The binder covered a largely hydrophobic stretch of β-strands, and the loops bordering it, on the UPF0311 protein FHS83_000717 from Rhizomicrobium. It was a nanobody, numbered here straight along its chain rather than by an antibody scheme. All structures and binding outcomes below were computed, and none was measured.

Target sequence: MTTPITSRRAVFAAMTGAAAMASIPARAEDGAPGLVFALAATVKIGPSQMPGPTPFGTRNRIPILGGTFEGPNIKGTVLPGGADWQLIRPDGAVTLDADYMIQADDGALIHVHNRAILTGTPGKSDFYLRCTPVFEAPIGKHDWLNKAVFAGAVDVLGPEGVRVRVYKIA

Starting nanobody, the first working design: EVQLVESGGGQVETGGSLRLSCQASGSTSSIIIMAWFRQRPGKEREFVATIDIDDDGETYGSSVKGRFTISRDNAKSTVYLQMNSLKPEDTAVYYCYANFKYAISWGQGTQVTVSS

Here is the predicted structure of the unmutated complex.
């Protein structure tokens, strides 16, 4: 009469371990969307143009002087004349707001509006510099830029340049 | 690449004064703004004062304007915060901050305690 008690503990442990948690698969729609590399730009930047404090915060306009970009399906040049309209917020974070043109090798002109947030210190665990570029491309070969949402990162190359890596949210 | 070291914190009575210093070292020629921020107990980090490296333009948070003065040494990458007429609500960790366009640096902070 005492032998079944050991069987009951084994059955209870097996039922608890087997039935409760391990058999429920995660749904595919619960996962994060993927990222597919779209292009990287090497952007030449000029000296800061600072009007000083404004009602919006501390403004810093950084001229865009040119550069190049390349990805699996597009490459070309960064046109001069645009700028990154940075704002130092009251909490010390920096918003980036770049507005400029790029030109593909086929001559197509593409407008880029790239917003970003910079927080934390490079090399430390709290560093964060990520962007959400938006493209306006001519209808045709480059129209895929008009039909997707993009995310990216900004890498500092030195005092005169940055690299912007752009990924399609899949 | 840029290190910021604060000094001058401590304990002081209401109505007293303290002077904070922040020494920047490393690649300091790219700094465009130096600033002070603070974090009061139980609060988020908040702006205190900035100085524009190009023209020495100064900006202050509303709670410290008229009592605090930011300044810098012309020959050094050093920024100061002169804090006068201190109040218990000025008790906080004070942080030095530097901005370089696409990067920022924070100091480790210095404690200021204002007692009744």
């Amino acid at each position: 009469m005492t032998t079944p008690i050991t069987s009951r503990r084994a059955v209870f442990a097996a039922m608890t371990g087997a039935a409760a948690m391990a058999s429920i698969p995660a749904r595919a729609e619960d996962g994060a969307p993927g990222l597919v590399f779209a292009l990287a730009a090497t952007v030449k930047i000029g000296p800061s143009q600072m009007p000083g404090p404004t009602p919006f915060g501390t403004r810093n306009r950084i001229p865009i002087l040119g550069g190049t970009f390349e990805g699996p399906n597009i490459k070309g040049t960064v046109l001069p004349g645009g700028a990154d309209w940075q704002l130092i917020r009251p909490d010390g974070a920096v918003t980036l707001d770049a507005d400029y043109m790029i030109q593909a090798d086929d001559g197509a002109l593409i407008h880029v509006h790239n917003r970003a947030i910079l927080t934390g210190t490079p090399g430390k665990s709290d560093f964060y510099l990520r962007c959400t570029p938006v493209f306006e491309a001519p209808i045709g070969k480059h129209d895929w830029l008009n039909k997707a949402v993009f995310a990216g990162a900004v890498d500092v190359l030195g005092p005169e340049g940055v690299r912007v890596r752009v990924y399609k949210i899949a | 690449e840029v290190q910021l070291v604060e000094s001058g914190g401590g304990q002081v009575e209401t109505g007293g004064s303290l002077r904070l210093s922040c020494q920047a070292s490393g690649s300091t020629s790219s700094i465009i703004i130096m600033a002070w921020f603070r974090q009061r107990p139980g609060k988020e980090r908040e702006f205190v004062a900035t100085i524009d490296i190009d023209d020495d333009g100064e900006t202050y948070g509303s709670s410290v304007k008229g009592r605090f003065t930011i300044s810098r040494d012309n020959a050094k990458s050093t920024v100061y915060l002169q804090m006068n007429s201190l109040k218990p609500e000025d008790t906080a960790v004070y942080y030095c901050y530097a901005n370089f366009k696409y990067a920022i640096s924070w100091g480790q902070g210095t404690q200021v305690t204002v007692s009744s």

The first step mutated Y to R at position 102, in CDR3. The tyrosine lay against target I45, I62, L96 and V162 and hydrogen-bonded to D84. The variant was dropped, predicted to bind far worse. It could not be placed reliably on the target, but a charged side chain probably suited that mostly nonpolar pocket poorly.

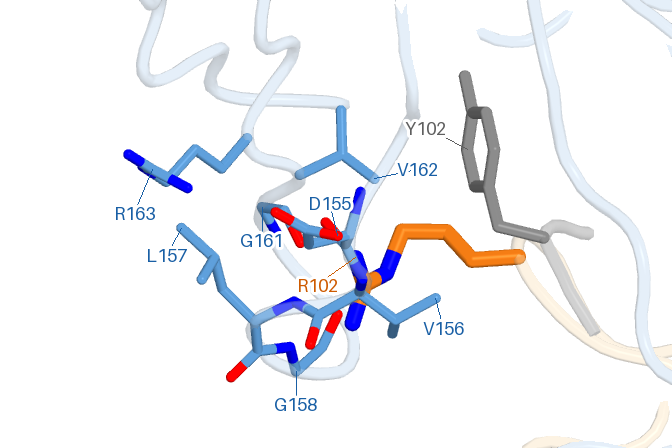
Y to R at position 102, overlaid on the earlier pose, with the old side chain gray, the new one orange and target residues including V156 and V162 blue. Dashes in these pictures mark polar contacts in a single prediction; the text goes by what most predictions agree on, which may be fewer bonds.

Step two changed I to D at position 32, a CDR1 residue resting on target M50. Predicted binding came out about equal, and the working design stood. The aspartate kept the M50 contact and hydrogen-bonded to target S48, while binder K101 traded its bond to target G46 for contact with P47.

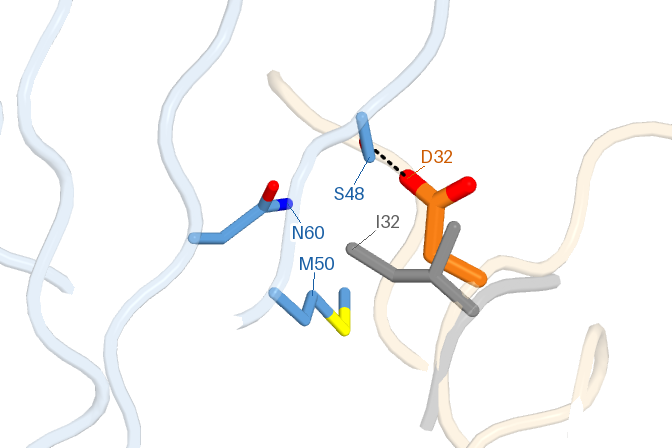
I to D at position 32, beside target S48, M50 and N60.

Step three combined T to D at position 59 in CDR2 with Y to W at 102 and I to P at 104 in CDR3. The threonine had touched target P53, the tyrosine its pocket, and the isoleucine target V94 and L118. The computed outcome was strongly negative for binding, and the set was discarded. No dependable structure emerged to show which mutation was responsible.

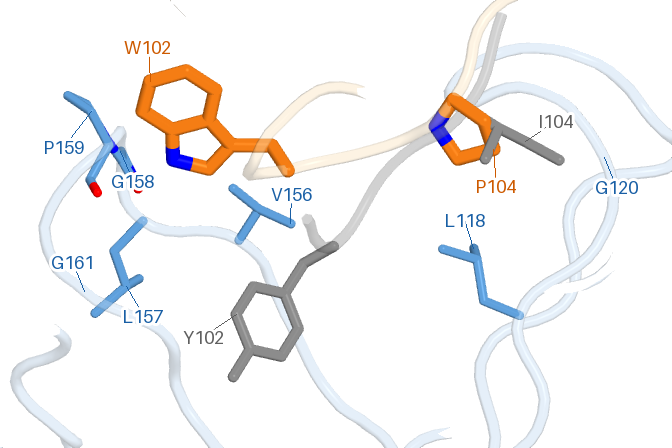
Y to W at position 102 and I to P at 104, overlaid on the earlier pose near target L118, G120 and V156.

Step four changed D to L at position 52, in CDR2, where the aspartate only grazed target M50. This variant was predicted to bind better and became the working design. The leucine brushed target M50, G52, P53 and T58. With contacts so light, the gain may have come more from removing a charge beside a nonpolar patch than from packing.

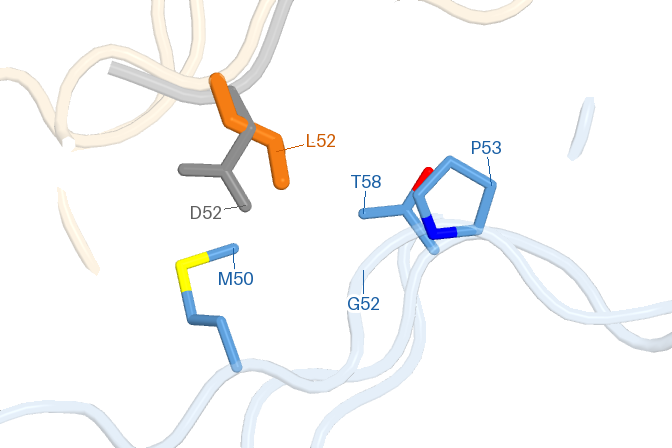
D to L at position 52, with target M50, G52, P53 and T58.

Step five mutated T to F at position 59, next to target P53, and in CDR3, Y to F at 97 and K to S at 101. Binder Y97 had touched target I88 and bonded to the G92 backbone; binder K101 had touched target I62 and bonded to Q86 and the P159 backbone. Modelled binding came out far weaker, so none was kept. The G92, I62 and P159 contacts vanished while the others survived. The lost hydrogen bonds were a plausible cause, though their effects could not be separated.

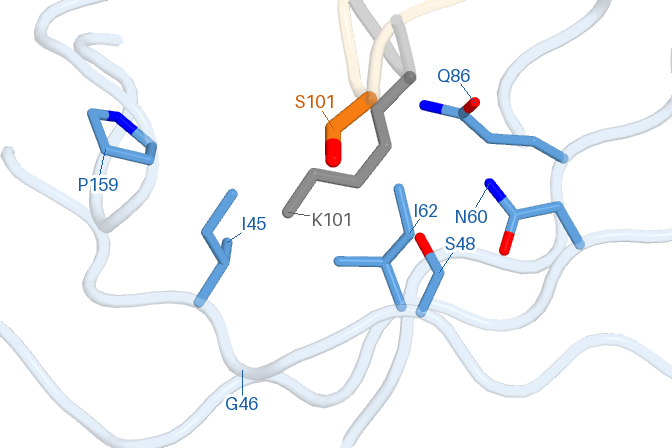
K to S at position 101, with target I62, Q86 and P159.

Step six changed Y to W at position 97, Y to L at 102 and I to V at 104. The old residues had met, respectively, target I88 and G92, the D84 pocket, and L118 through G120. Against the working design, the computed effect was heavily negative, and the variant was set aside. Binder W97 kept the G92 bond and V104 gained backbone bonds to target G120 and T121, but L102 lost target D84, I62 and L96, and binder N99 left I88. Those losses may have outweighed the additions.

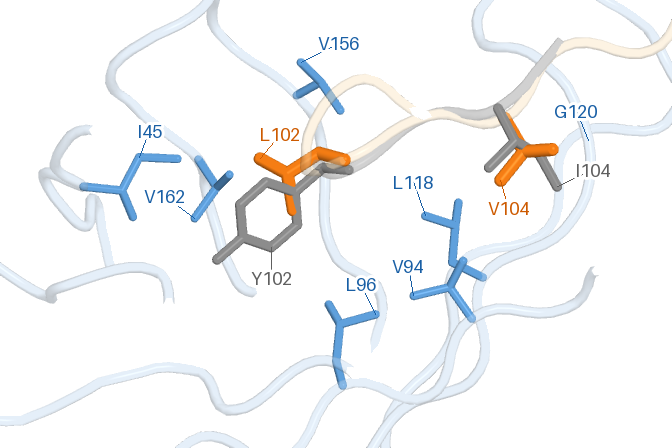
Y to L at position 102 and I to V at 104, with target I45, L118, G120 and V162.

Step seven mutated D to E at position 54, a CDR2 residue with no lasting hold on the target. The variant brought no clear predicted gain or loss and was not adopted. The glutamate likewise stayed clear of the target.

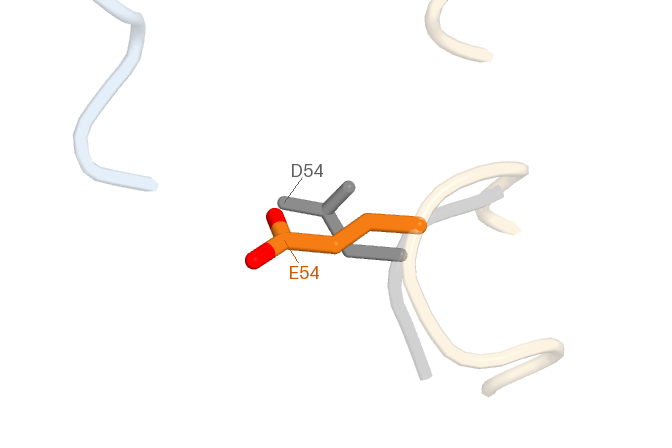
D to E at position 54, with no target residue near enough to draw.

Step eight changed Y to N at position 102 alone, replacing the ring that sat among target I45, I62, L96 and V162 and bonded to D84. Predicted binding came out weaker, so tyrosine stayed. The asparagine bonded to target Q86 but packed only against V162, suggesting that a new hydrogen bond could not make up for an underfilled pocket.

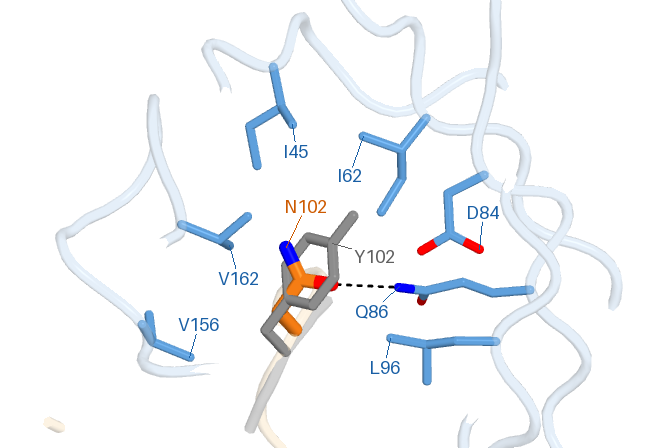
Y to N at position 102, with target D84, Q86 and V162.

Step nine combined L to Q at position 52, Y to T at 102 and A to V at 103. The leucine had skimmed the target's M50 patch, the tyrosine had occupied its pocket, and the alanine had touched target P122. The computed result was sharply negative for binding, and the set was rejected. Binder Q52 remained in light contact and V103 added target V156, but T102 only skirted the pocket and binder K101 lost its backbone bond to target Q86. The missing ring was again a likely contributor.

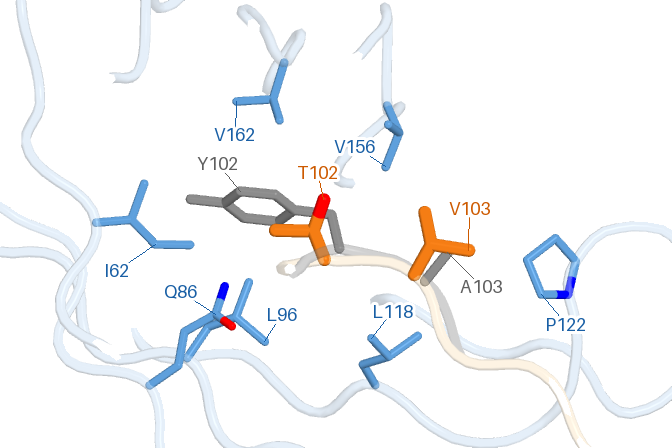
Y to T at position 102 and A to V at 103, with target L96, P122, V156 and V162.

Step ten mutated I to L at position 32, against target M50. The variant was predicted to bind about as well, leaving the working design unchanged. Leucine held M50 and added target S48, and binder I33 and L52 settled against target T58 and G52, all without evident benefit.

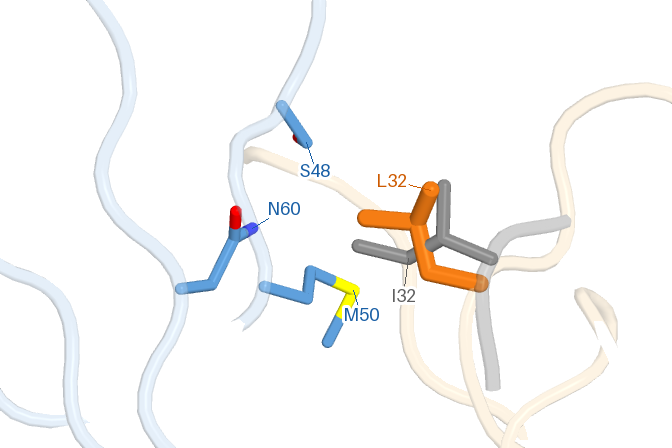
I to L at position 32, with target S48, M50 and N60.

Step eleven changed I to Q at position 33 in CDR1, L to V at 52 and I to F at 104. Binder I33 had bridged target M50 and I88, L52 had brushed the M50 patch, and I104 had lain along target L118 through G120. Modelled binding came out much weaker, and all three were dropped. The complex was too uncertain for its contacts to explain why.

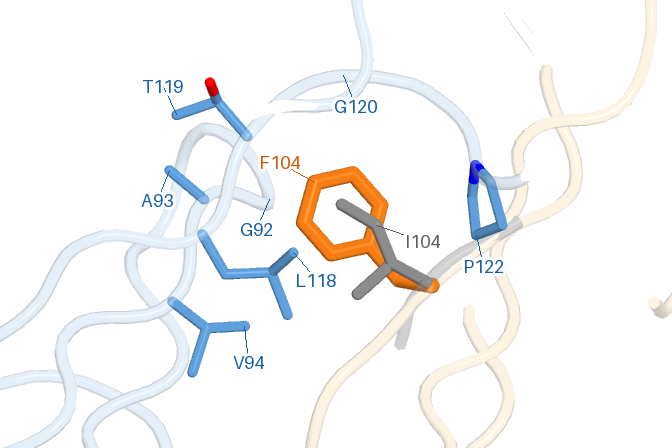
I to F at position 104, with target V94, L118, T119 and G120.

Step twelve tried I to F at position 32, again at the contact with target M50. The computed outcome was negative for binding, and isoleucine stayed. The phenylalanine touched target S48 but lost M50, which aspartate and leucine had both kept, so the ring was perhaps too bulky to sit there.

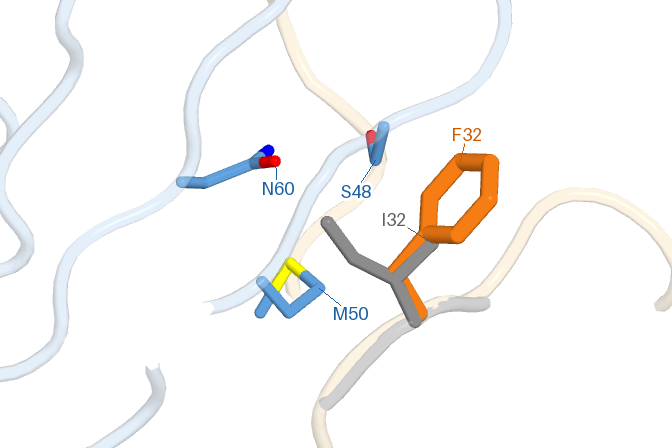
I to F at position 32, with target S48, M50 and N60.

Step thirteen combined I to V at position 33, D to E at 54 and, in CDR3, N to F at 99. The isoleucine had touched target M50 and I88, the aspartate nothing consistently, and the asparagine I88. The variant was a keeper, predicted to bind better, and became the working design. Binder V33 kept both contacts, E54 stayed free, F99 spread across target N60, I88 and V94, and binder Y102 added target V156. Covering nonpolar strand residues with a ring was the likeliest explanation, although F99 was never tested alone.

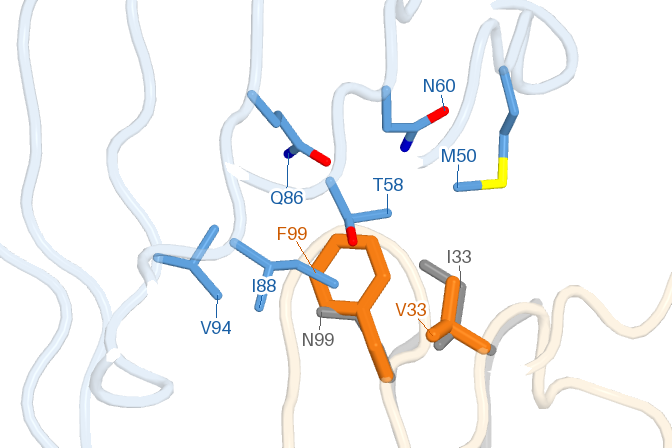
N to F at position 99 and I to V at 33, with target M50, N60, I88 and V94.

Step fourteen applied I to L at position 32, still on target M50, to this new working design. Predicted binding came out about level, and the mutation was not retained. Leucine again added target S48, but binder V33 lost target M50 and binder A103 lost target P122.

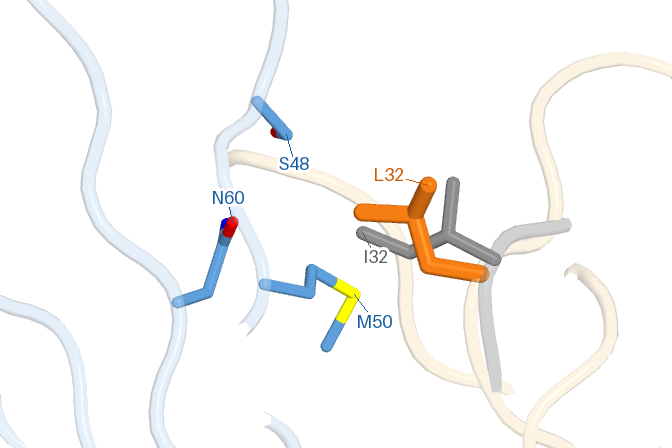
I to L at position 32, near target S48, M50 and N60.

Step fifteen joined I to L at position 32 with L to V at 52 and K to P at 101. The isoleucine had touched target M50 and the leucine had grazed target G52, while the lysine had lain on target I62 and bonded to G46, Q86 and P159. The computed outcome was positive for binding, and all three were carried forward. Binder L32 met target S48 and M50, V52 brushed M50 and P53, and P101 lightly touched S48, I62 and Q86 without any hydrogen bonds. These contacts did not explain the gain. Proline may have stiffened CDR3 in a useful shape, but its effect was not isolated.

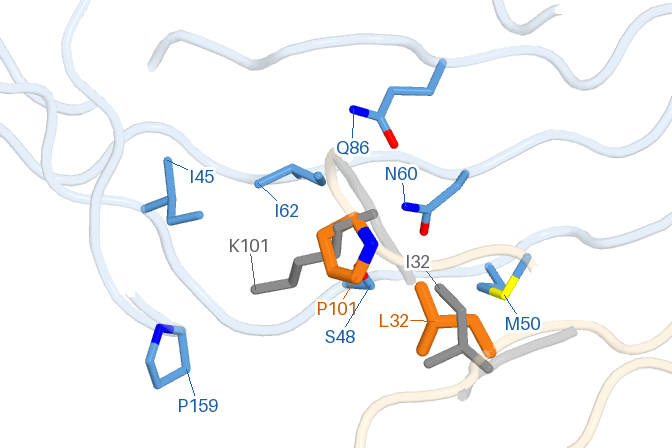
K to P at position 101 and I to L at 32, with target S48, M50, I62 and Q86.

That variant was the best overall, with a confidently modelled interface and predicted binding far better than the start's. It differed from the start in carrying L32, V33, V52, E54, F99 and P101.

Final sequence: EVQLVESGGGQVETGGSLRLSCQASGSTSSILVMAWFRQRPGKEREFVATIVIEDDGETYGSSVKGRFTISRDNAKSTVYLQMNSLKPEDTAVYYCYAFFPYAISWGQGTQVTVSS

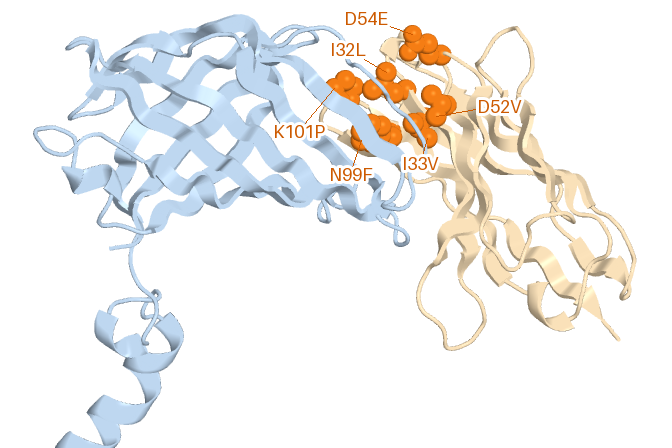
The final complex, with the target pale blue, the binder pale orange and the side chains that differ from the start as orange spheres.

The predictions favored a binder anchored by tyrosine at 102, its ring among target I45, I62, L96, V154, V156 and V162 and its hydroxyl available to D84. Every variant that replaced it fared worse, including the single mutations to arginine and asparagine. Around target I88, the favored design had phenylalanine at 99, a small aliphatic residue at 33 and tyrosine at 97, bonded to the target G92 backbone. Binder framework residues F37, F47 and W106 held the target's P90 to G92 turn and were never varied.

At the edge, the predictions favored an aliphatic residue over aspartate at binder position 52, and at 32 a side chain that kept touching target M50, which phenylalanine did not. Position 54 accepted either acid, and 101 did not need lysine, at least with proline in its place. Binder T59 and I104 were changed only within losing combinations, so keeping them was the cautious reading rather than a demonstrated requirement.